The target is a protein phosphatase 2C-like protein from Actinomycetes, possibly a single domain of it.

Target sequence: MEIAAATLASPGSPNDDTYIAGQGFAAVLDGATAPKDRDSGCVHDVPWLVARLSGHLAALLTHEDQTPLPRLLAATIERTRADHGDTCDLSNPDSPSSTVTVLREGPNTVDYLVLGDSPLVLRGPGDTVQAIVDDRVEHLPSYTYEAVARLRNSPEGFWVASTDVGAAGHALTGSLPRGEVTRALLLTDGASRLADRYGRDWPDLLVTAEKSGPQTLLNEVRAADATAPASRGKRFDDATAVWCRLA

The starting design is a minibinder of 67 residues: LRYRFRAVLADGRLTATFTDLDTGKSPVIQQSYDPDADPEELAELVRNVERAILARMEEAARERAAR

Folding the sequences together gives this model.
Amino acid sequence: MEIAAATLASPGSPNDDTYIAGQGFAAVLDGATAPKDRDSGCVHDVPWLVARLSGHLAALLTHEDQTPLPRLLAATIERTRADHGDTCDLSNPDSPSSTVTVLREGPNTVDYLVLGDSPLVLRGPGDTVQAIVDDRVEHLPSYTYEAVARLRNSPEGFWVASTDVGAAGHALTGSLPRGEVTRALLLTDGASRLADRYGRDWPDLLVTAEKSGPQTLLNEVRAADATAPASRGKRFDDATAVWCRLA
Amino acid sequence: LRYRFRAVLADGRLTATFTDLDTGKSPVIQQSYDPDADPEELAELVRNVERAILARMEEAARERAAR
């Protein structure tokens, strides 16, 4: 697997996106926590959480290359819970969290996992393109802060990697024959808004990343964000794109 | 477990490479940092990445030896 990646912070804030690259795998993580005026129940920050998640996950992807991806993610969350020690209220729904999107190339299959709104785009022979999109966060009954907090890691809401080991079982997963995937693109939501907000289609995003590099996608989303109508919520977001060539 | 850990901080990006010297496998993690953070905060971020990946790499090495 050949991997090219780019990431771009929202202006004036730290970038809470993270990516993993290894021999035969890639992942993106989009970290988040409660606003500053809310008690997260955690003495740590988002950089700490994504460092722990990404470190555990990278090690498991490296050495447990036959273990199902949901089991690797469950083990990652379980270990990250233990890393909090006794200093954090892990029952607080505002505890730091992250999306997780994983692509793994095995000898016979390509496996994937998508938990949260970081899409995966796959291209096969004959330029067939599919996108794996966890859009559950787009279908909440309310978007007040309290409603989103209640709906995080709940059956009526959406699922992320945080303090609930069971969230791993709610990820979108699949396994394709090795020859059915030739290219892939992993996106955090700040990058995938090229499709969601600005009308680009998934094949075009993948072609752009392949021909011009993933940094070109991030430049394009930042340019589109800069000219977007003010009524579109946050003008800028952290944006990450990881392009893969499969053997 | 024999390993090499390398962390490069540049332009608000931490690039961490962990190499298992027995297998040659070498995952890379990229995480962002605040370039205006004090040096101890940056050192703790690097330690957090290293601690997390090393703990699981050590467990994997023990499992291979037990097979």

The site combines a target strand, around Thr18 to Ala21, with a helical face running from Pro47 to His63, and Arg79 lies nearby. The binder's third strand pairs with the target strand through backbone hydrogen bonds, while its helix rests against the helical face. Both the structures and the effect of each substitution on binding are computed rather than measured. All substitutions are in the binder, and each variant is built on the running best and compared with it.

## Arg56 to Glu

Predicted affinity for the target after Arg56 to Glu is greatly improved. In the binder helix, the arginine lies against target His56, Ala59 and Leu60, with its positive charge close to target Arg79. Glutamate keeps that packing, forms a salt bridge with Arg79 and hydrogen bonds to His56. Turning repulsion into attraction probably explains the gain, although binder Lys25 also picks up a salt bridge with target Asp65. Glu56 is carried forward.

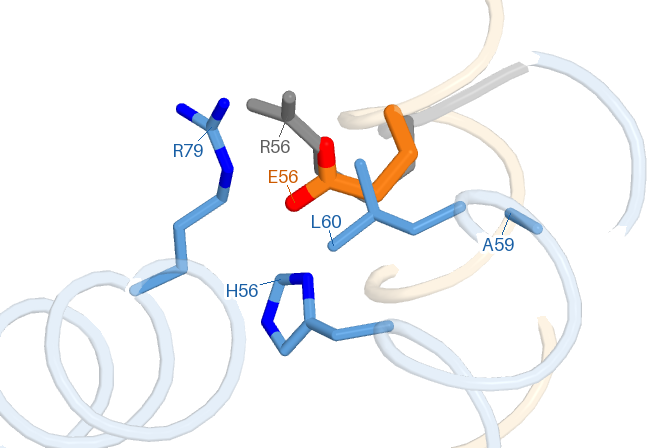
Binder Arg56 to Glu, with the old side chain in gray, the new one in orange, and target His56, Ala59, Leu60 and Arg79 in blue. Only one of the repeated predictions is pictured each time, with dashes for its possible hydrogen bonds; the text goes by what most predictions agree on, which may be fewer bonds.

## Val28 to Leu

The computed verdict on Val28 to Leu is that it matters little. This third-strand residue bonds to target Ala21 through its backbone, whichever side chain it carries. Leucine adds contact with target Tyr19, but the Lys25 salt bridge disappears and binder Pro27 leaves target Phe25, so gains and losses may cancel. Val28 stays.

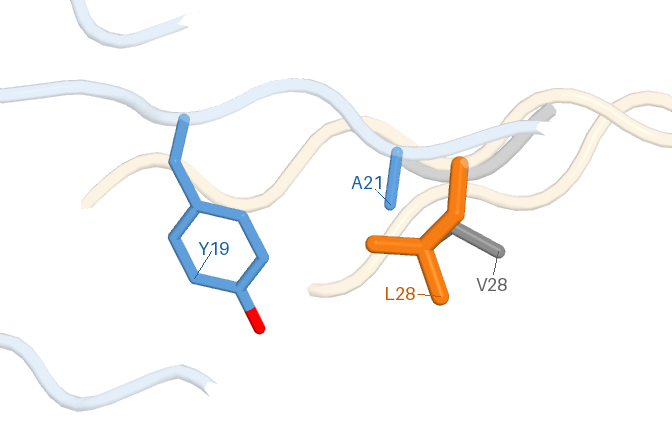
Binder Val28 to Leu, beside target Tyr19 and Ala21.

## Asn48 to Glu

What Asn48 to Glu does is sharply reduce predicted binding. The asparagine, in the binder helix, hydrogen bonds to target Arg52. Glutamate makes a salt bridge there instead and also touches target Trp48. These contacts look favorable and do not explain the loss. Asn48 is kept.

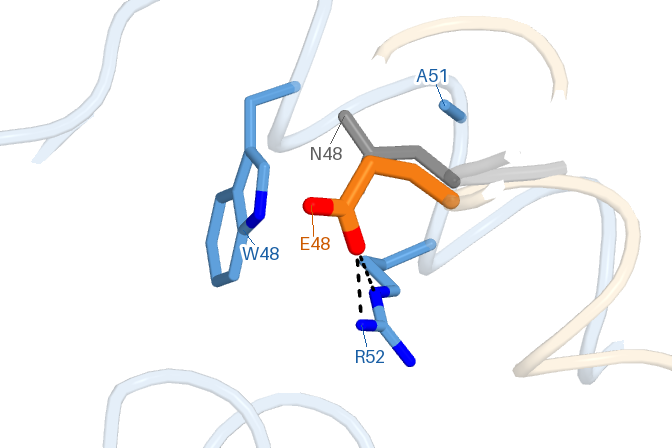
Binder Asn48 to Glu, with target Trp48, Ala51 and Arg52.

## Gln31 to His and Ala55 to Gly

Modelled binding deteriorates badly after Gln31 to His with Ala55 to Gly. On the third strand, histidine trades glutamine's hydrogen bond to the backbone of target Pro47 for bonds to target Thr18 and Ser54, and binder Leu45 loses Pro47 as well. Glycine gives up only a marginal contact with target His56, but it tends to destabilize helices such as the one it sits in. Either substitution could be responsible, and neither is kept.

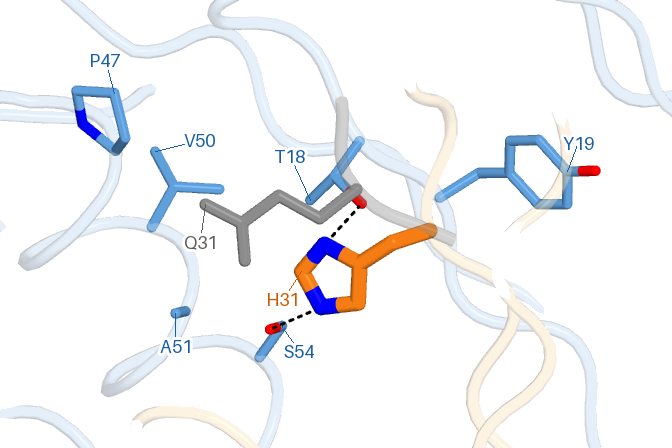
Binder Gln31 to His, among target Thr18, Pro47, Val50, Ala51 and Ser54.

## Val28 to Ile and Ser32 to Val

Predicted affinity falls steeply for the variant combining Val28 to Ile and Ser32 to Val. Both lie in the third strand. Isoleucine preserves the backbone pairing with target Ala21, and valine reaches target Thr7 while still touching Asn15. However, binder Arg13 loses its hydrogen bond to the Thr7 backbone, and binder Pro27 and Gln31 leave target Phe25 and Ala51, respectively. The added bulk may shift how the strand sits. Both substitutions are dropped.

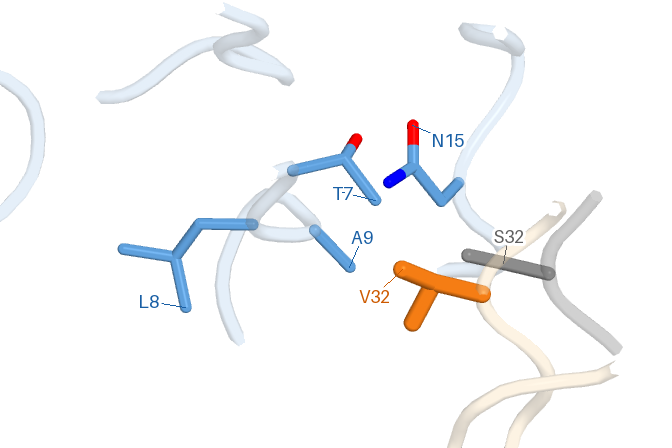
Binder Ser32 to Val, near target Thr7, Leu8, Ala9 and Asn15.

## Gln31 to Val and Glu56 to Asp

The variant with Gln31 to Val and Glu56 to Asp is predicted to be strongly detrimental. Valine loses glutamine's contacts with target Pro47 and Ala51 and only grazes Thr18 and Ser54. Aspartate retains the bonds to target Arg79 and His56 but no longer reaches Leu60. Both side chains may be too short, though their effects cannot be separated here. The running best is unchanged.

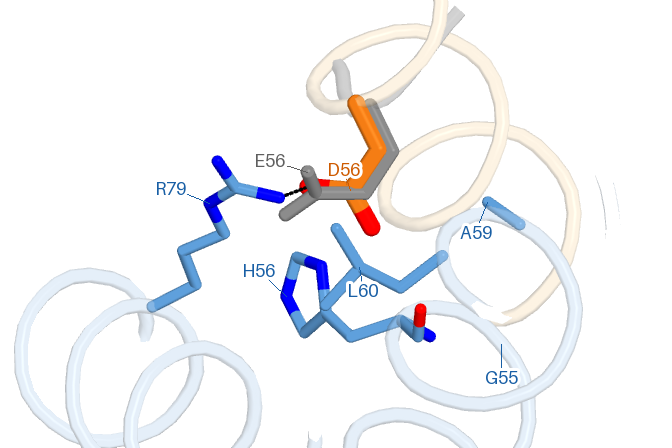
Binder Glu56 to Asp, with target His56, Ala59, Leu60 and Arg79.

## Val49 to Phe

The effect of Val49 to Phe is to reduce expected binding. This helix position rests on target Ala51, and the ring finds no additional partner. Meanwhile, binder Gln31 gives up target Pro47 and Ala51 for a hydrogen bond to Thr18, which suggests that the larger side chain crowds it. Val49 stays.

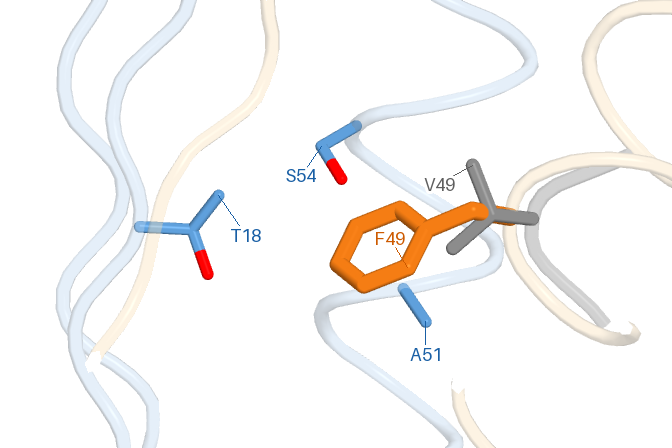
Binder Val49 to Phe, beside target Thr18, Ala51 and Ser54.

## Arg51 to Asp and Glu56 to Ala

Computed binding deteriorates after Arg51 to Asp with Glu56 to Ala. In the helix, aspartate removes a positive charge beside target Arg52 but hardly touches that residue. Alanine forfeits the salt bridge to target Arg79 and the hydrogen bond to target His56. Binder Glu59 pairs with Arg79 instead, apparently without making up for the combined losses. Neither substitution is kept.

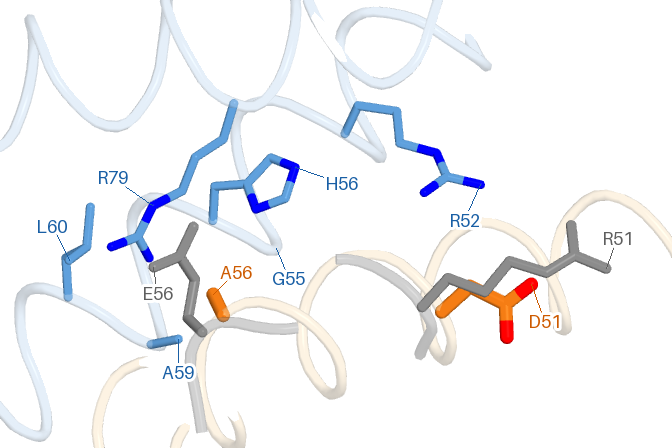
Binder Arg51 to Asp and Glu56 to Ala, with target Arg52, His56, Ala59 and Arg79.

## Gln30 to Glu and Glu56 to Asp

Predicted affinity goes down for Gln30 to Glu with Glu56 to Asp. In the third strand, Glu30 keeps the backbone pairing with target Tyr19 and adds another hydrogen bond to it. Asp56 again holds target Arg79 but misses Leu60. This fits a preference for glutamate's longer reach at position 56, although the new charge at position 30 could also carry a cost. Both are set aside.

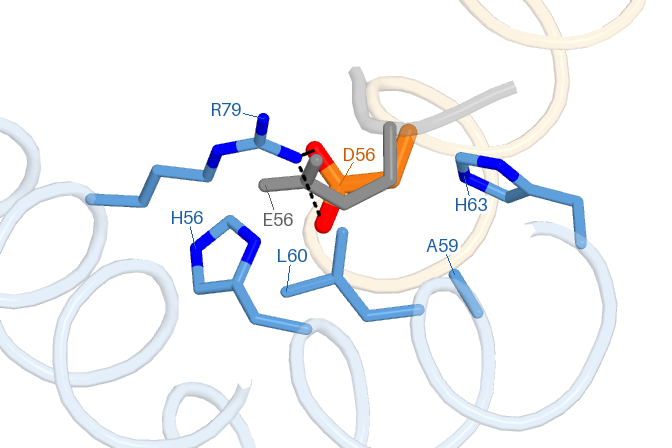
Binder Glu56 to Asp, among target His56, Leu60, His63 and Arg79.

## Gln30 to Asn and Gln31 to Ile

The computed verdict on Gln30 to Asn with Gln31 to Ile is beneficial. Asparagine maintains the pairing with target Tyr19 and gains a hydrogen bond to it. Isoleucine gives up the bond to target Pro47 and packs against Thr18 and Val50 as well as Ala51, a largely nonpolar patch that plausibly suits it. Neither substitution is tested alone, so the credit belongs to the pair. Both join Glu56 in the running best.

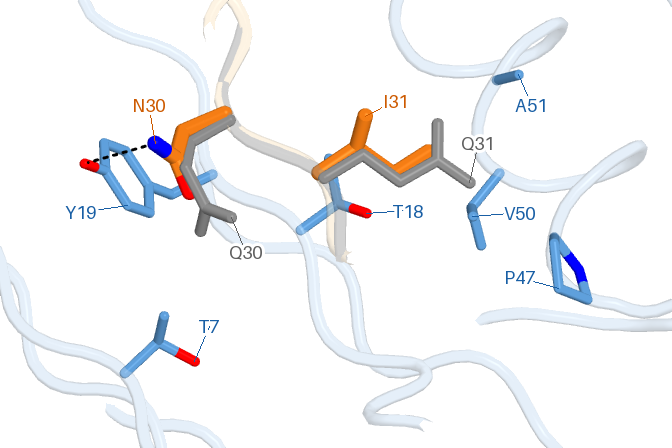
Binder Gln30 to Asn and Gln31 to Ile, with target Thr18, Tyr19, Pro47, Val50 and Ala51.

## Arg13 to Lys

What Arg13 to Lys does is weaken predicted binding. From the second strand, arginine leans on target Thr7, whereas lysine only brushes target Tyr19. Binder Asn30 also loses its added hydrogen bond to Tyr19. Positive charge alone does not seem to reproduce the arginine's role, and Arg13 stays.

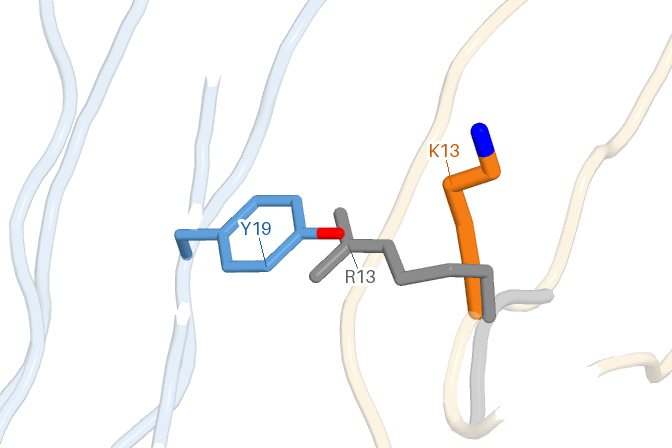
Binder Arg13 to Lys near target Tyr19, with the old binder laid onto the new pose.

## Asn48 to Glu, revisited

Modelled binding again deteriorates sharply after Asn48 to Glu, now alongside Asn30 and Ile31. As before, a salt bridge replaces the hydrogen bond to target Arg52, and contact with target Trp48 appears. The contacts still offer no explanation, but the same result on two backgrounds argues against glutamate here. Asn48 remains.

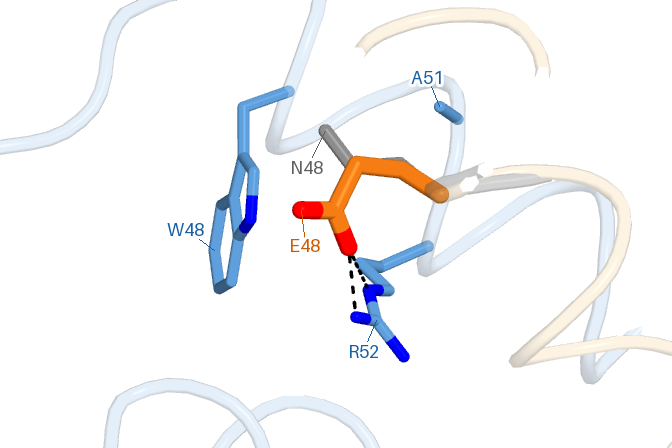
Binder Asn48 to Glu, beside target Trp48, Ala51 and Arg52.

## Arg13 to Gln and Pro27 to Gln

Predicted affinity drops a long way for Arg13 to Gln with Pro27 to Gln. Gln13 exchanges packing on target Thr7 for a hydrogen bond to Tyr19. In the third strand, Gln27 stays on target Thr62 and bonds to His63 but leaves Phe25. Binder Lys25, Asn30 and Ile31 lose contacts too. The new polar bonds appear to be poor compensation, and neither substitution is kept.

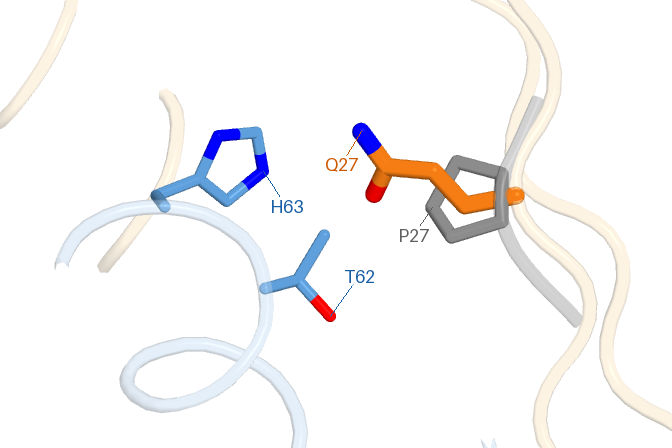
Binder Pro27 to Gln near target Thr62 and His63, with the old binder laid onto the new pose.

## Ala60 to His

The Ala60 to His variant is predicted to be inconsequential. Both side chains touch target His63 from late in the binder helix, and the larger one gains no new partner. The running best keeps Ala60.

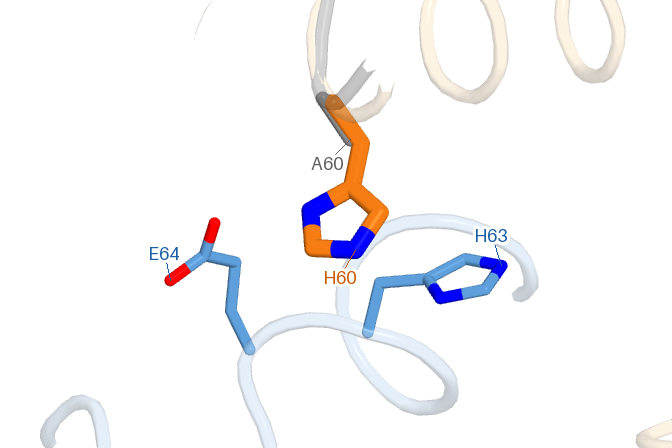
Binder Ala60 to His, beside target His63 and Glu64.

## Arg13 to Thr

The effect of Arg13 to Thr is to lower expected binding. Threonine loses arginine's contact with target Thr7 and finds no lasting replacement, while binder Pro27 comes away from target Thr62. Either loss may contribute. Arg13 is retained.

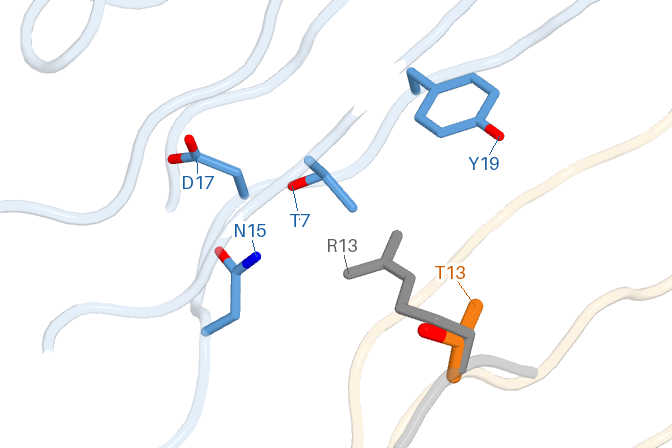
Binder Arg13 to Thr, with target Thr7, Asn15, Asp17 and Tyr19.

## Pro27 to Phe

Computed binding improves after Pro27 to Phe. Phenylalanine keeps proline's contacts with target Phe25 and Thr62 and extends to Ala58 and Ala59. The ring probably covers this mostly hydrophobic patch more fully, and removing a proline may also suit the strand. Next door, binder Ser26 gains a hydrogen bond to target Gln23. Phe27 enters the running best.

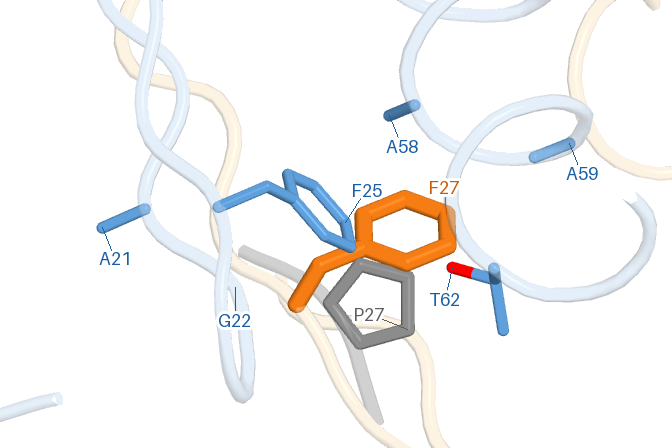
Binder Pro27 to Phe, among target Phe25, Ala58, Ala59 and Thr62.

## Arg51 to Val and Ala60 to Leu

Predicted affinity stays about the same for Arg51 to Val with Ala60 to Leu. Valine removes the like charge beside target Arg52 but also most of the packing there, effects that may offset each other. Leucine touches target His63, as alanine does. Neither is carried forward.

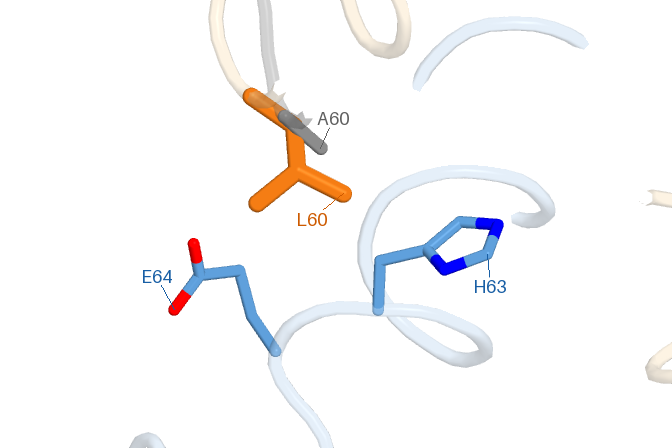
Binder Ala60 to Leu, beside target His63 and Glu64.

## Arg13 to Ala

The computed verdict on Arg13 to Ala is roughly neutral. Alanine loses arginine's packing on target Thr7 and its hydrogen bond to the backbone of target Asp17, while binder Asp34 gains contact with target Pro14. The contacts do not clearly explain why alanine is tolerated when lysine and threonine are not, though only alanine is tested with Phe27 present. Arg13 stays, but it does not appear essential in this background.

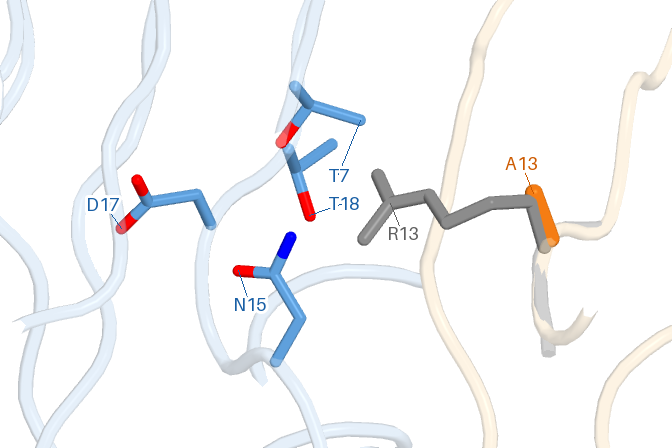
Binder Arg13 to Ala, with target Thr7, Asn15, Asp17 and Thr18.

## The best design and what the target favors

The best design overall carries Pro27 to Phe, Gln30 to Asn, Gln31 to Ile and Arg56 to Glu. It is predicted to bind far better than the starting design, and its interface is modelled with confidence.

Final sequence: LRYRFRAVLADGRLTATFTDLDTGKSFVINISYDPDADPEELAELVRNVERAILAEMEEAARERAAR

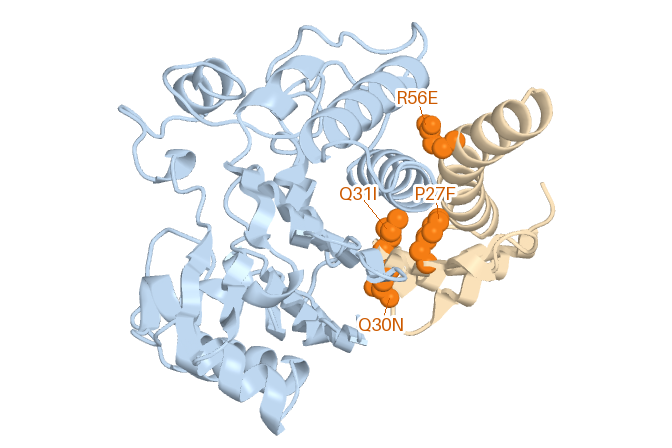
The whole final complex, with the target in pale blue, the binder in pale orange and the side chains that differ from the start as orange spheres.

The predictions favor a binder strand whose backbone pairs with target Tyr19 and Ala21, and whose hydrophobic side chains reach toward the target helix. Binder position 27 does best with an aromatic ring against target Phe25, Ala58, Ala59 and Thr62. Position 31 favors isoleucine against target Thr18, Val50 and Ala51, in combination with asparagine at position 30. Variants with histidine or valine at 31, or glutamine at 27, fare much worse, though each carries a second substitution.

On the binder helix, the clearest predicted preference is for glutamate at position 56, where it complements target Arg79 and reaches His56 and Leu60. Arginine is strongly disfavored there, and the paired variants containing aspartate or alanine also lose ground. Charge pairing is no general rule, however, since neutral Asn48 in the binder does far better than glutamate opposite target Arg52.

The predictions also favor keeping binder Val49 over a bulky ring and avoiding lysine or threonine in place of Arg13. Binder positions 51 and 60 tolerate some change, but none of the variants tried there is expected to bind better.